Client: A tryptophan stands out at this site on the target, a GGDEF domain-containing protein from Actinomycetes.

The target sequence: MGVREAAKGGADRRSDARRTGEQARALRSRWRTATMAAGWAYPADWPLAEVDEVCEVVSSSADPGAALYRLGSARAEAGAGLAETLLDLAALHAVLSEPPGSTGIVSPNVDAIPARMLRATALGWGDVMSRQAANCAADNPLTGLATGAYLRTRLREVYAENRASGRDDYVLALVRLDLSRTSGWSRVVAMTLLADALREVFDSGETIASIGPSVAAVLLKRDERLHRALLNLRILTADRLSVDPHVAPTGPAKVWLEPLPPTYEAASDLLTTLGR

My starting design, a 94-residue minibinder: SELKKMVDELKEKFDKVIENPGDKEAFKDFFKSHREFKDNIEKYDFSFRIKFVIVFLQVAIVMLMYKFKKGDLDIDDDLEEIDFFINKLSKLAS

Folding the sequences together gives this model.
């Protein structure tokens, strides 16, 4: 686009730098629009030097981990909550995932954020919050899974859709690790590895939530590949957990399906029971 | 500090993996060093910041170990993530 195949290497480098700068400015504009559309409360608070840094790094195809760490820290220092910080990150990811020729309207989805990006941003945010408050919520960002409360919100929507359409397309996949032989931070490592595996297997925007200390749930539509996905999940988690003696005792994972009960209230009770 | 010494030993082995990505013994030495690191740190009560980084570092190393076992050569992102967290841990250890 701005790249020229001129005879001189110097011209190529200058053309690449200009193209990268143009891409970074375009990315920044699309990102801001997406975050504002998603409900960012105070538009004047969105711009930070760290936003510009992320745009430059992403546009040059470099690893964004350090830049995202610094953005997470800067958001926390500016008083943004973790949810707002992750929504802003989800907006970036949605913009980067936009297919060519789309309308430019995106729907940020925190569940779709790649784990590496989420962890870097959450670590930066958490470092500031550790300094500022005794009850820092650092444990919540470690897995990157949605909350049980969010899953319950999604379930309300599903039951309303099912009443309106007459369809019954959804099922819950449940995954439990045995944490009884694991202690301390190794339990968190095991659940984080499970969360990563879940995101790799269920990569179509499914709701993946933690419903208990050792239990995750996935809200998904039935399709003919579902049993293969569950088998792949079981194998993948077993293989990954087995390589580290500090977490190997938690495997293999128990994976099963629960049909949705007839009512939302029954489903909510089921999540409580299964999360114990 | 004791944590700094342990992190320096881990980093030394990791840097050899970066310098020699085709050398399977460098990977095995690094994995052994990480196992020793985890065993040694269990007797200390570190701050949340340090524990937070140790958790993410362990996750990244498990992913590398898994890929090494499977013969998966797509490891550049894993190596970059490990490098990031080792260096962060080194800064925190002073």
């Amino acid at each position: 686009m701005g790249v020229r195949e001129a005879a001189k290497g110097g011209a190529d480098r200058r053309s690449d730098a200009r193209r990268t700068g143009e891409q970074a400015r375009a990315l920044r504009s699309r990102w801001r629009t997406a975050t504002m559309a998603a409900g960012w409360a105070y538009p004047a608070d969105w711009p930070l030097a760290e936003v510009d840094e992320v745009c430059e790094v992403v546009s040059s195809s470099a690893d964004p981990g350090a830049a995202l760490y610094r953005l997470g820290s800067a958001r926390a220092e500016a008083g943004a909550g973790l949810a707002e910080t992750l929504l802003d990150l989800a907006a970036l990811h949605a913009v980067l995932s936009e297919p060519p020729g789309s309308t430019g309207i995106v729907s940020p989805n925190v569940d779709a954020i790649p784990a590496r990006m989420l962890r870097a941003t959450a670590l930066g945010w958490g470092d500031v919050m550790s300094r500022q408050a005794a009850n820092c919520a650092a444990d919540n960002p470690l897995t990157g899974l949605a909350t049980g409360a969010y899953l319950r919100t999604r379930l309300r929507e599903v039951y309303a859709e099912n009443r309106a359409s007459g369809r019954d397309d959804y099922v819950l996949a449940l995954v439990r690790l045995d944490l009884s032989r694991t202690s301390g931070w190794s339990r968190v490592v095991a659940m984080t590895l499970l969360a990563d595996a879940l995101r790799e297997v269920f990569d179509s925007g499914e709701t993946i939530a933690s419903i208990g200390p050792s239990v995750a749930a996935v809200l998904l539509k039935r399709d003919e590949r579902l049993h293969r996905a569950l088998l792949n999940l079981r194998i993948l988690t077993a293989d990954r957990l087995s390589v580290d003696p500090h977490v190997a005792p938690t495997g293999p994972a128990k994976v099963w399906l629960e049909p949705l009960p007839p009512t939302y209230e029954a489903a909510s009770d089921l999540l409580t029971t299964l999360g114990r | 500090s004791e944590l700094k010494k342990m992190v320096d030993e881990l980093k030394e082995k990791f840097d050899k993996v970066i310098e020699n990505p085709g050398d399977k013994e460098a990977f095995k030495d690094f994995f052994k060093s990480h196992r020793e690191f985890k065993d040694n740190i269990e007797k200390y009560d570190f701050s949340f910041r340090i524990k937070f980084v140790i958790v993410f570092l362990q996750v990244a190393i498990v992913m590398l170990m898994y890929k090494f076992k499977k013969g998966d050569l797509d490891i550049d992102d894993d190596l970059e993530e490990i490098d990031f967290f080792i260096n962060k841990l080194s800064k925190l250890a002073s």

Consultant: That is target W185, in a largely helical site that also includes hydrophobic V189 and L193 and charged D239, R240 and D244. All structures and outcomes here are computed predictions about the interface, not measurements.

Client: In what direction, if any, would K38E+F85Y move binding?

Consultant: Downward, by prediction. Binder K38 rests against target H246. Glutamate adds a hydrogen bond there but sits near the equally negative target D244. Meanwhile, binder Y85 loses the phenylalanine's contact with target L123. Either could hurt, and the starting design remains the parent.

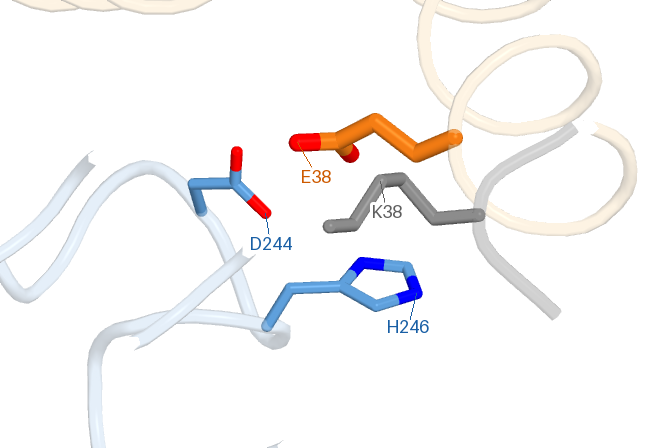
K38E near target D244 and H246, with the old side chain gray, the new one orange and target residues blue. The close-ups each come from a single predicted structure, whose polar contacts are dashed; the discussion ignores those that don't recur across predictions.

Client: What's E42R+D77E likely to do?

Consultant: Diminish predicted binding. Before and after, binder position 42 only grazes target H246, and position 77 only grazes target R116. The contacts don't explain the decline.

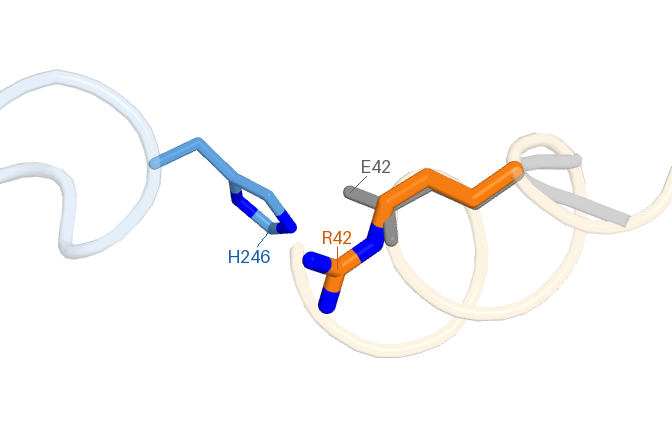
E42R beside target H246.

Client: Does K38S+R49K+K51M+D77Y make a weaker binder?

Consultant: Not weaker, just about equivalent as modelled, so the parent stays. Binder R49 loses its salt bridge to target D127 and its contact with S130, and position 77 loses its faint contact. Binder S38 and M51 still meet target H246 and W185, respectively. The binder shifts, and its H34 gains a hydrogen bond to target D244, perhaps offsetting the losses.

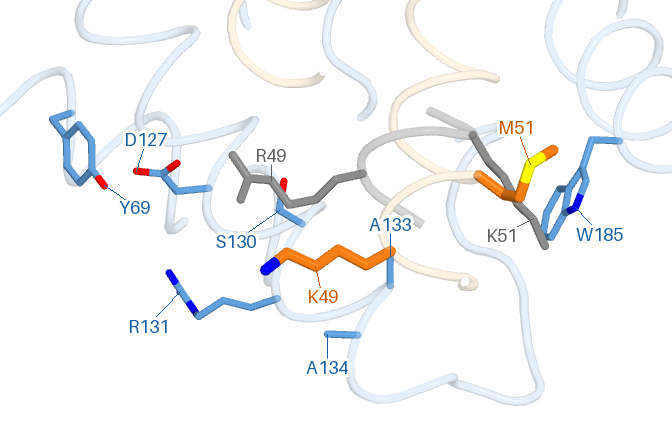
R49K and K51M, with target residues including D127, S130 and W185.

Client: Which way would M63Q+M65L+Y66E+D78Y move binding?

Consultant: Sharply downward in the prediction, with no reliable placement of the binder. In the parent, M63, M65 and Y66 cover target D239, R240 and V243, while D78 pairs with target R116. Trading methionine and tyrosine for more polar residues may undo that packing, but no single replacement can be blamed.

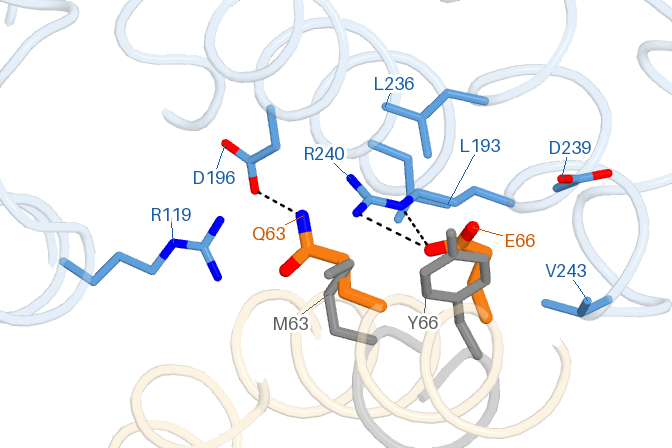
Y66E and M63Q around target D239, R240 and V243.

Client: What's F56I+E81L likely to do to binding?

Consultant: Diminish it greatly, as computed, again without a trustworthy bound arrangement. Binder F56 lies against target R119, L123 and L142, and binder E81 forms salt bridges with target R116 and R119. Removing the ring and the charge together plausibly undermines that patch.

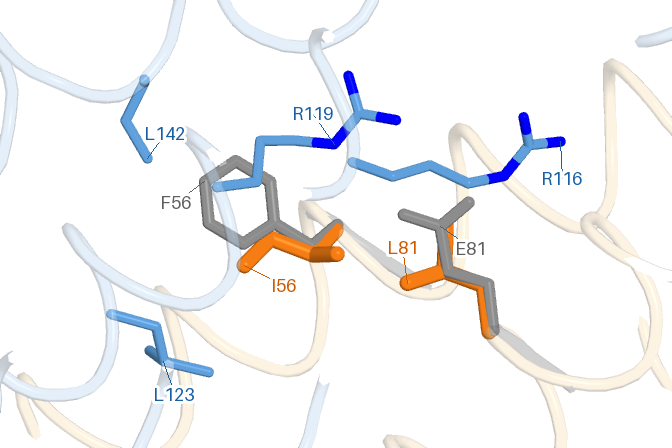
F56I and E81L overlaid beside target R116, R119, L123 and L142.

Client: Might E42R+V55I weaken binding?

Consultant: Yes, it is predicted to be far weaker. Binder V55, on helix 3, touches target W185 and V189. Isoleucine meets W185 and V188 instead as the binder moves, and a new salt bridge from binder K38 to target D244 doesn't rescue it. Binder R42 still only brushes target H246. The earlier E42R mutant suffers less, hinting that the extra bulk at 55 fits poorly.

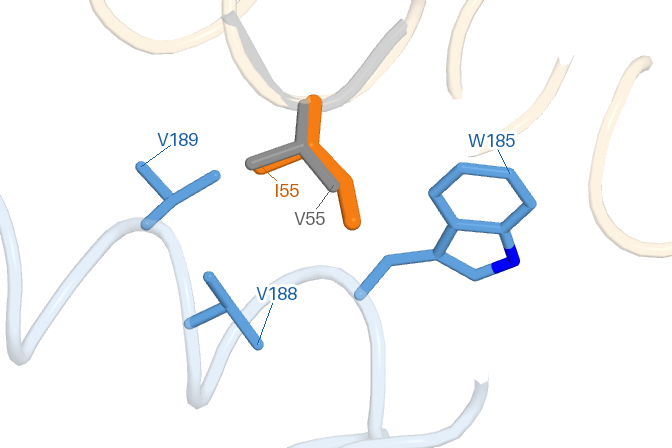
V55I with target W185, V188 and V189.

Client: In what direction would K38V+Q58R take binding?

Consultant: Upward, by a large predicted margin, and this mutant becomes the parent. Binder Q58 touches target V189 and hydrogen-bonds to D244. With the binder repositioned, arginine keeps V189, forms a salt bridge with D244 and hydrogen-bonds to target S186. Its length and positive charge seem well suited to linking these residues. Binder V38 keeps the contact with target H246 and may share the credit.

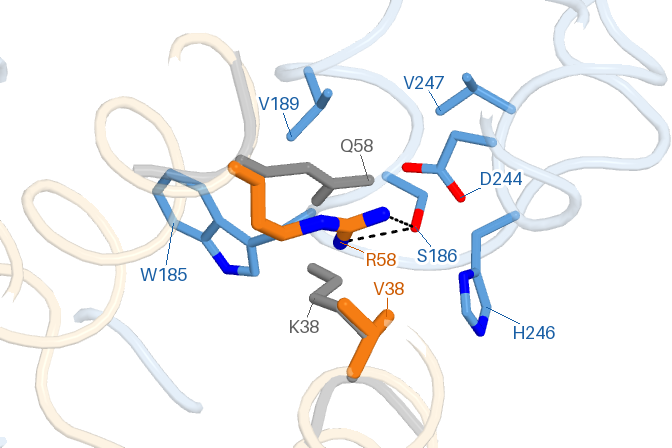
Q58R and K38V, with target residues including S186, V189, D244 and H246.

Client: What's D45N+V59D likely to do?

Consultant: Greatly diminish modelled binding. Binder V59 nestles against target V189, T192 and L193. Aspartate keeps only T192 and approaches the negative target D196, so lost hydrophobic packing and repulsion are probable causes. Binder position 45, in a loop, makes no lasting contact either way.

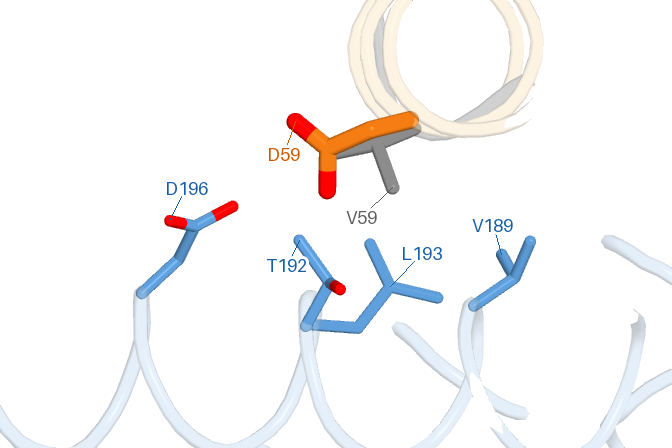
V59D among target V189, T192, L193 and D196.

Client: Could you tell me whether K51Y+F56W gives a weaker binder?

Consultant: Yes, much weaker by prediction. Binder Y51 still meets target W185, but W56 loses the phenylalanine's contact with target L142. The binder resettles, its D45 reaching target G81, L82 and A83, while its R35, V38 and D39 let go of target P245 and H246. The larger rings may not fit the parent's arrangement.

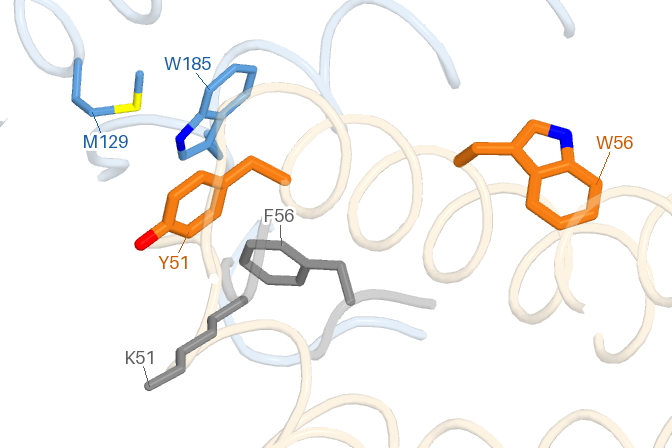
K51Y and F56W with target M129 and W185.

Client: Where would V38T+Y66R move binding?

Consultant: Far downward, as computed. Binder T38 retains target H246. Binder R66 lies against target D239 and R240 as the tyrosine does, and gains a salt bridge to D239, but it also brings positive charge close to R240. A neutral ring may suit this mixed-charge surface better.

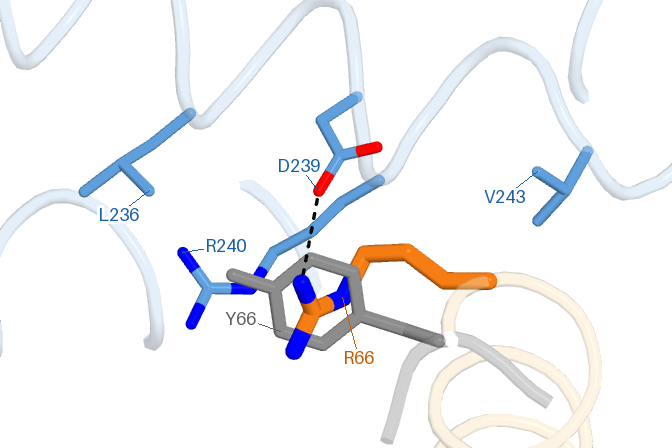
Y66R near target L236, D239, R240 and V243.

Client: What should I expect from S47M+Y66I?

Consultant: A large drop in predicted binding. Binder position 47 has no steady partner before or after. Binder I66 keeps target R240 but trades D239 for V243, which binder V62 also reaches as the binder shifts. Hydrophobicity alone apparently doesn't substitute for tyrosine's long, flat side chain, though S47M could contribute.

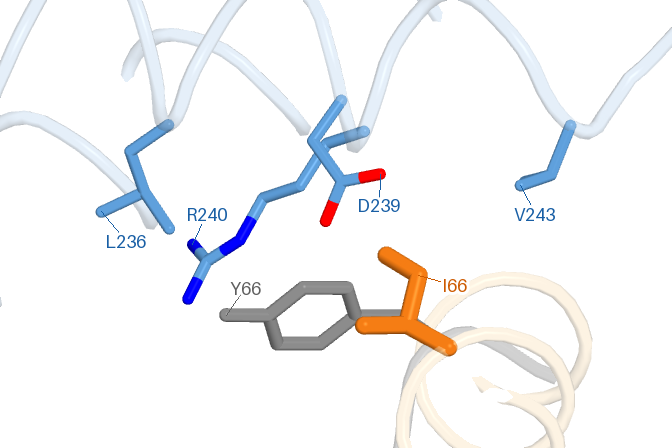
Y66I near target L236, D239, R240 and V243.

Client: Is F48Y+K51I+M63L+Y66K a weaker binder?

Consultant: Yes, it is expected to be far weaker, and its placement is too uncertain to read contacts from. In the parent, F48 has no stable contact, K51 touches target W185, M63 meets target R240, and Y66 spans target D239 and R240. Losing the tyrosine fits the earlier pattern, but the other replacements cloud the cause.

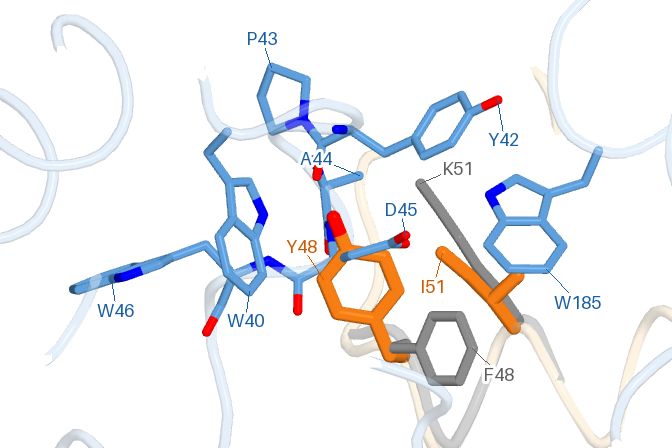
F48Y and K51I overlaid beside target residues including W40, Y42 and W185.

Client: In what direction, if any, would S33N+R35T+K51M+F52E move binding?

Consultant: Upward, the prediction says, making this the new parent. The binder shifts, and its position 35 moves from target P245 to H246, while N33 has no steady contact. Binder M51 keeps target W185, offering that ring an uncharged, flexible partner. Binder E52 still touches target L142, so an aromatic side chain seems unnecessary there. The source of the gain is unclear, especially as K51M also appears in the mutant that comes out even.

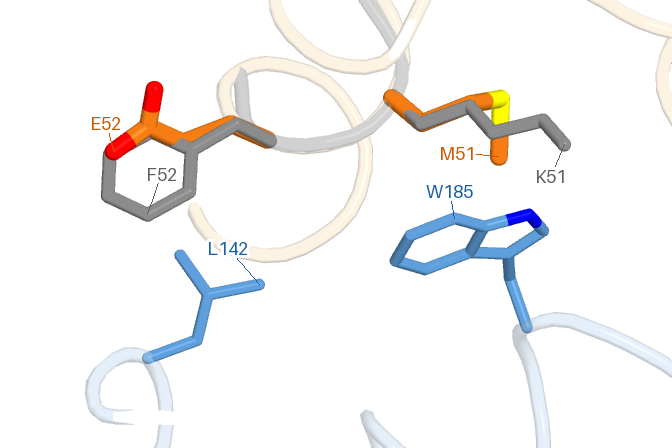
F52E and K51M with target L142 and W185.

Client: What's F46L+R58L likely to do to binding?

Consultant: Diminish it steeply, as modelled. Binder L58 keeps target V189 but forfeits the hydrogen bond to S186 and the salt bridge to D244. Binder L46 newly reaches target W185, while binder F48 loses W185 and binder V55 loses V189. New contacts from binder E42, M63 and M65 don't compensate. This supports arginine's value at 58 without isolating it.

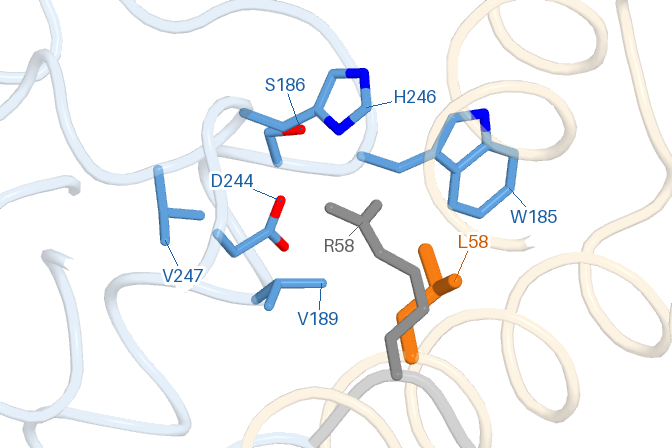
R58L with target residues including S186, V189 and D244.

Client: Which design is best overall?

Consultant: The one carrying K38V+Q58R and S33N+R35T+K51M+F52E. It is predicted to bind far better than the start, with a confidently modelled interface.

Its sequence: SELKKMVDELKEKFDKVIENPGDKEAFKDFFKNHTEFVDNIEKYDFSFRIMEVIVFLRVAIVMLMYKFKKGDLDIDDDLEEIDFFINKLSKLAS

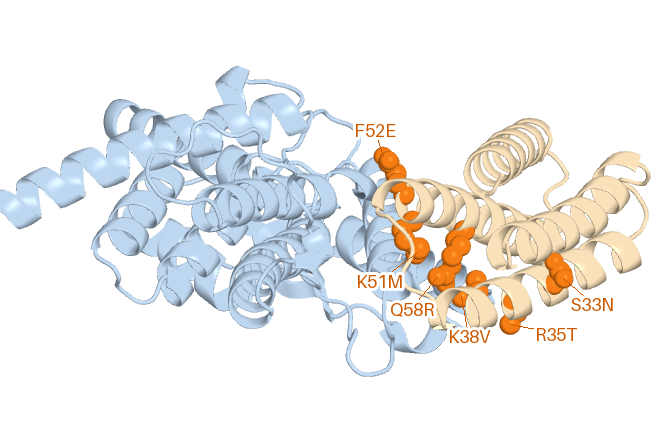
The whole final complex, with the target pale blue, the binder pale orange and side chains that differ from the start as orange spheres.

Client: So what does this target want from a binder?

Consultant: The predictions favor an interface carried by binder helix 3, although the replacements come in groups, so each preference is an inference. They favor arginine at 58 to link target S186 and D244, compact valines at 55 and 59 against the target helix from W185 to L193, and tyrosine at 66 across target D239, R240 and V243.

Around that core, binder F48 and M51 give target W185 hydrophobic company, F56 meets target L142, and V62, M63 and M65 extend the nonpolar face. On binder helix 2, small T35 and V38 rest against target H246, while D39 hydrogen-bonds to it.

The predictions disfavor negative charge near target D196 or D244, extra bulk at binder 55, and giving up binder F56, R58 or Y66, even in exchange for new contacts.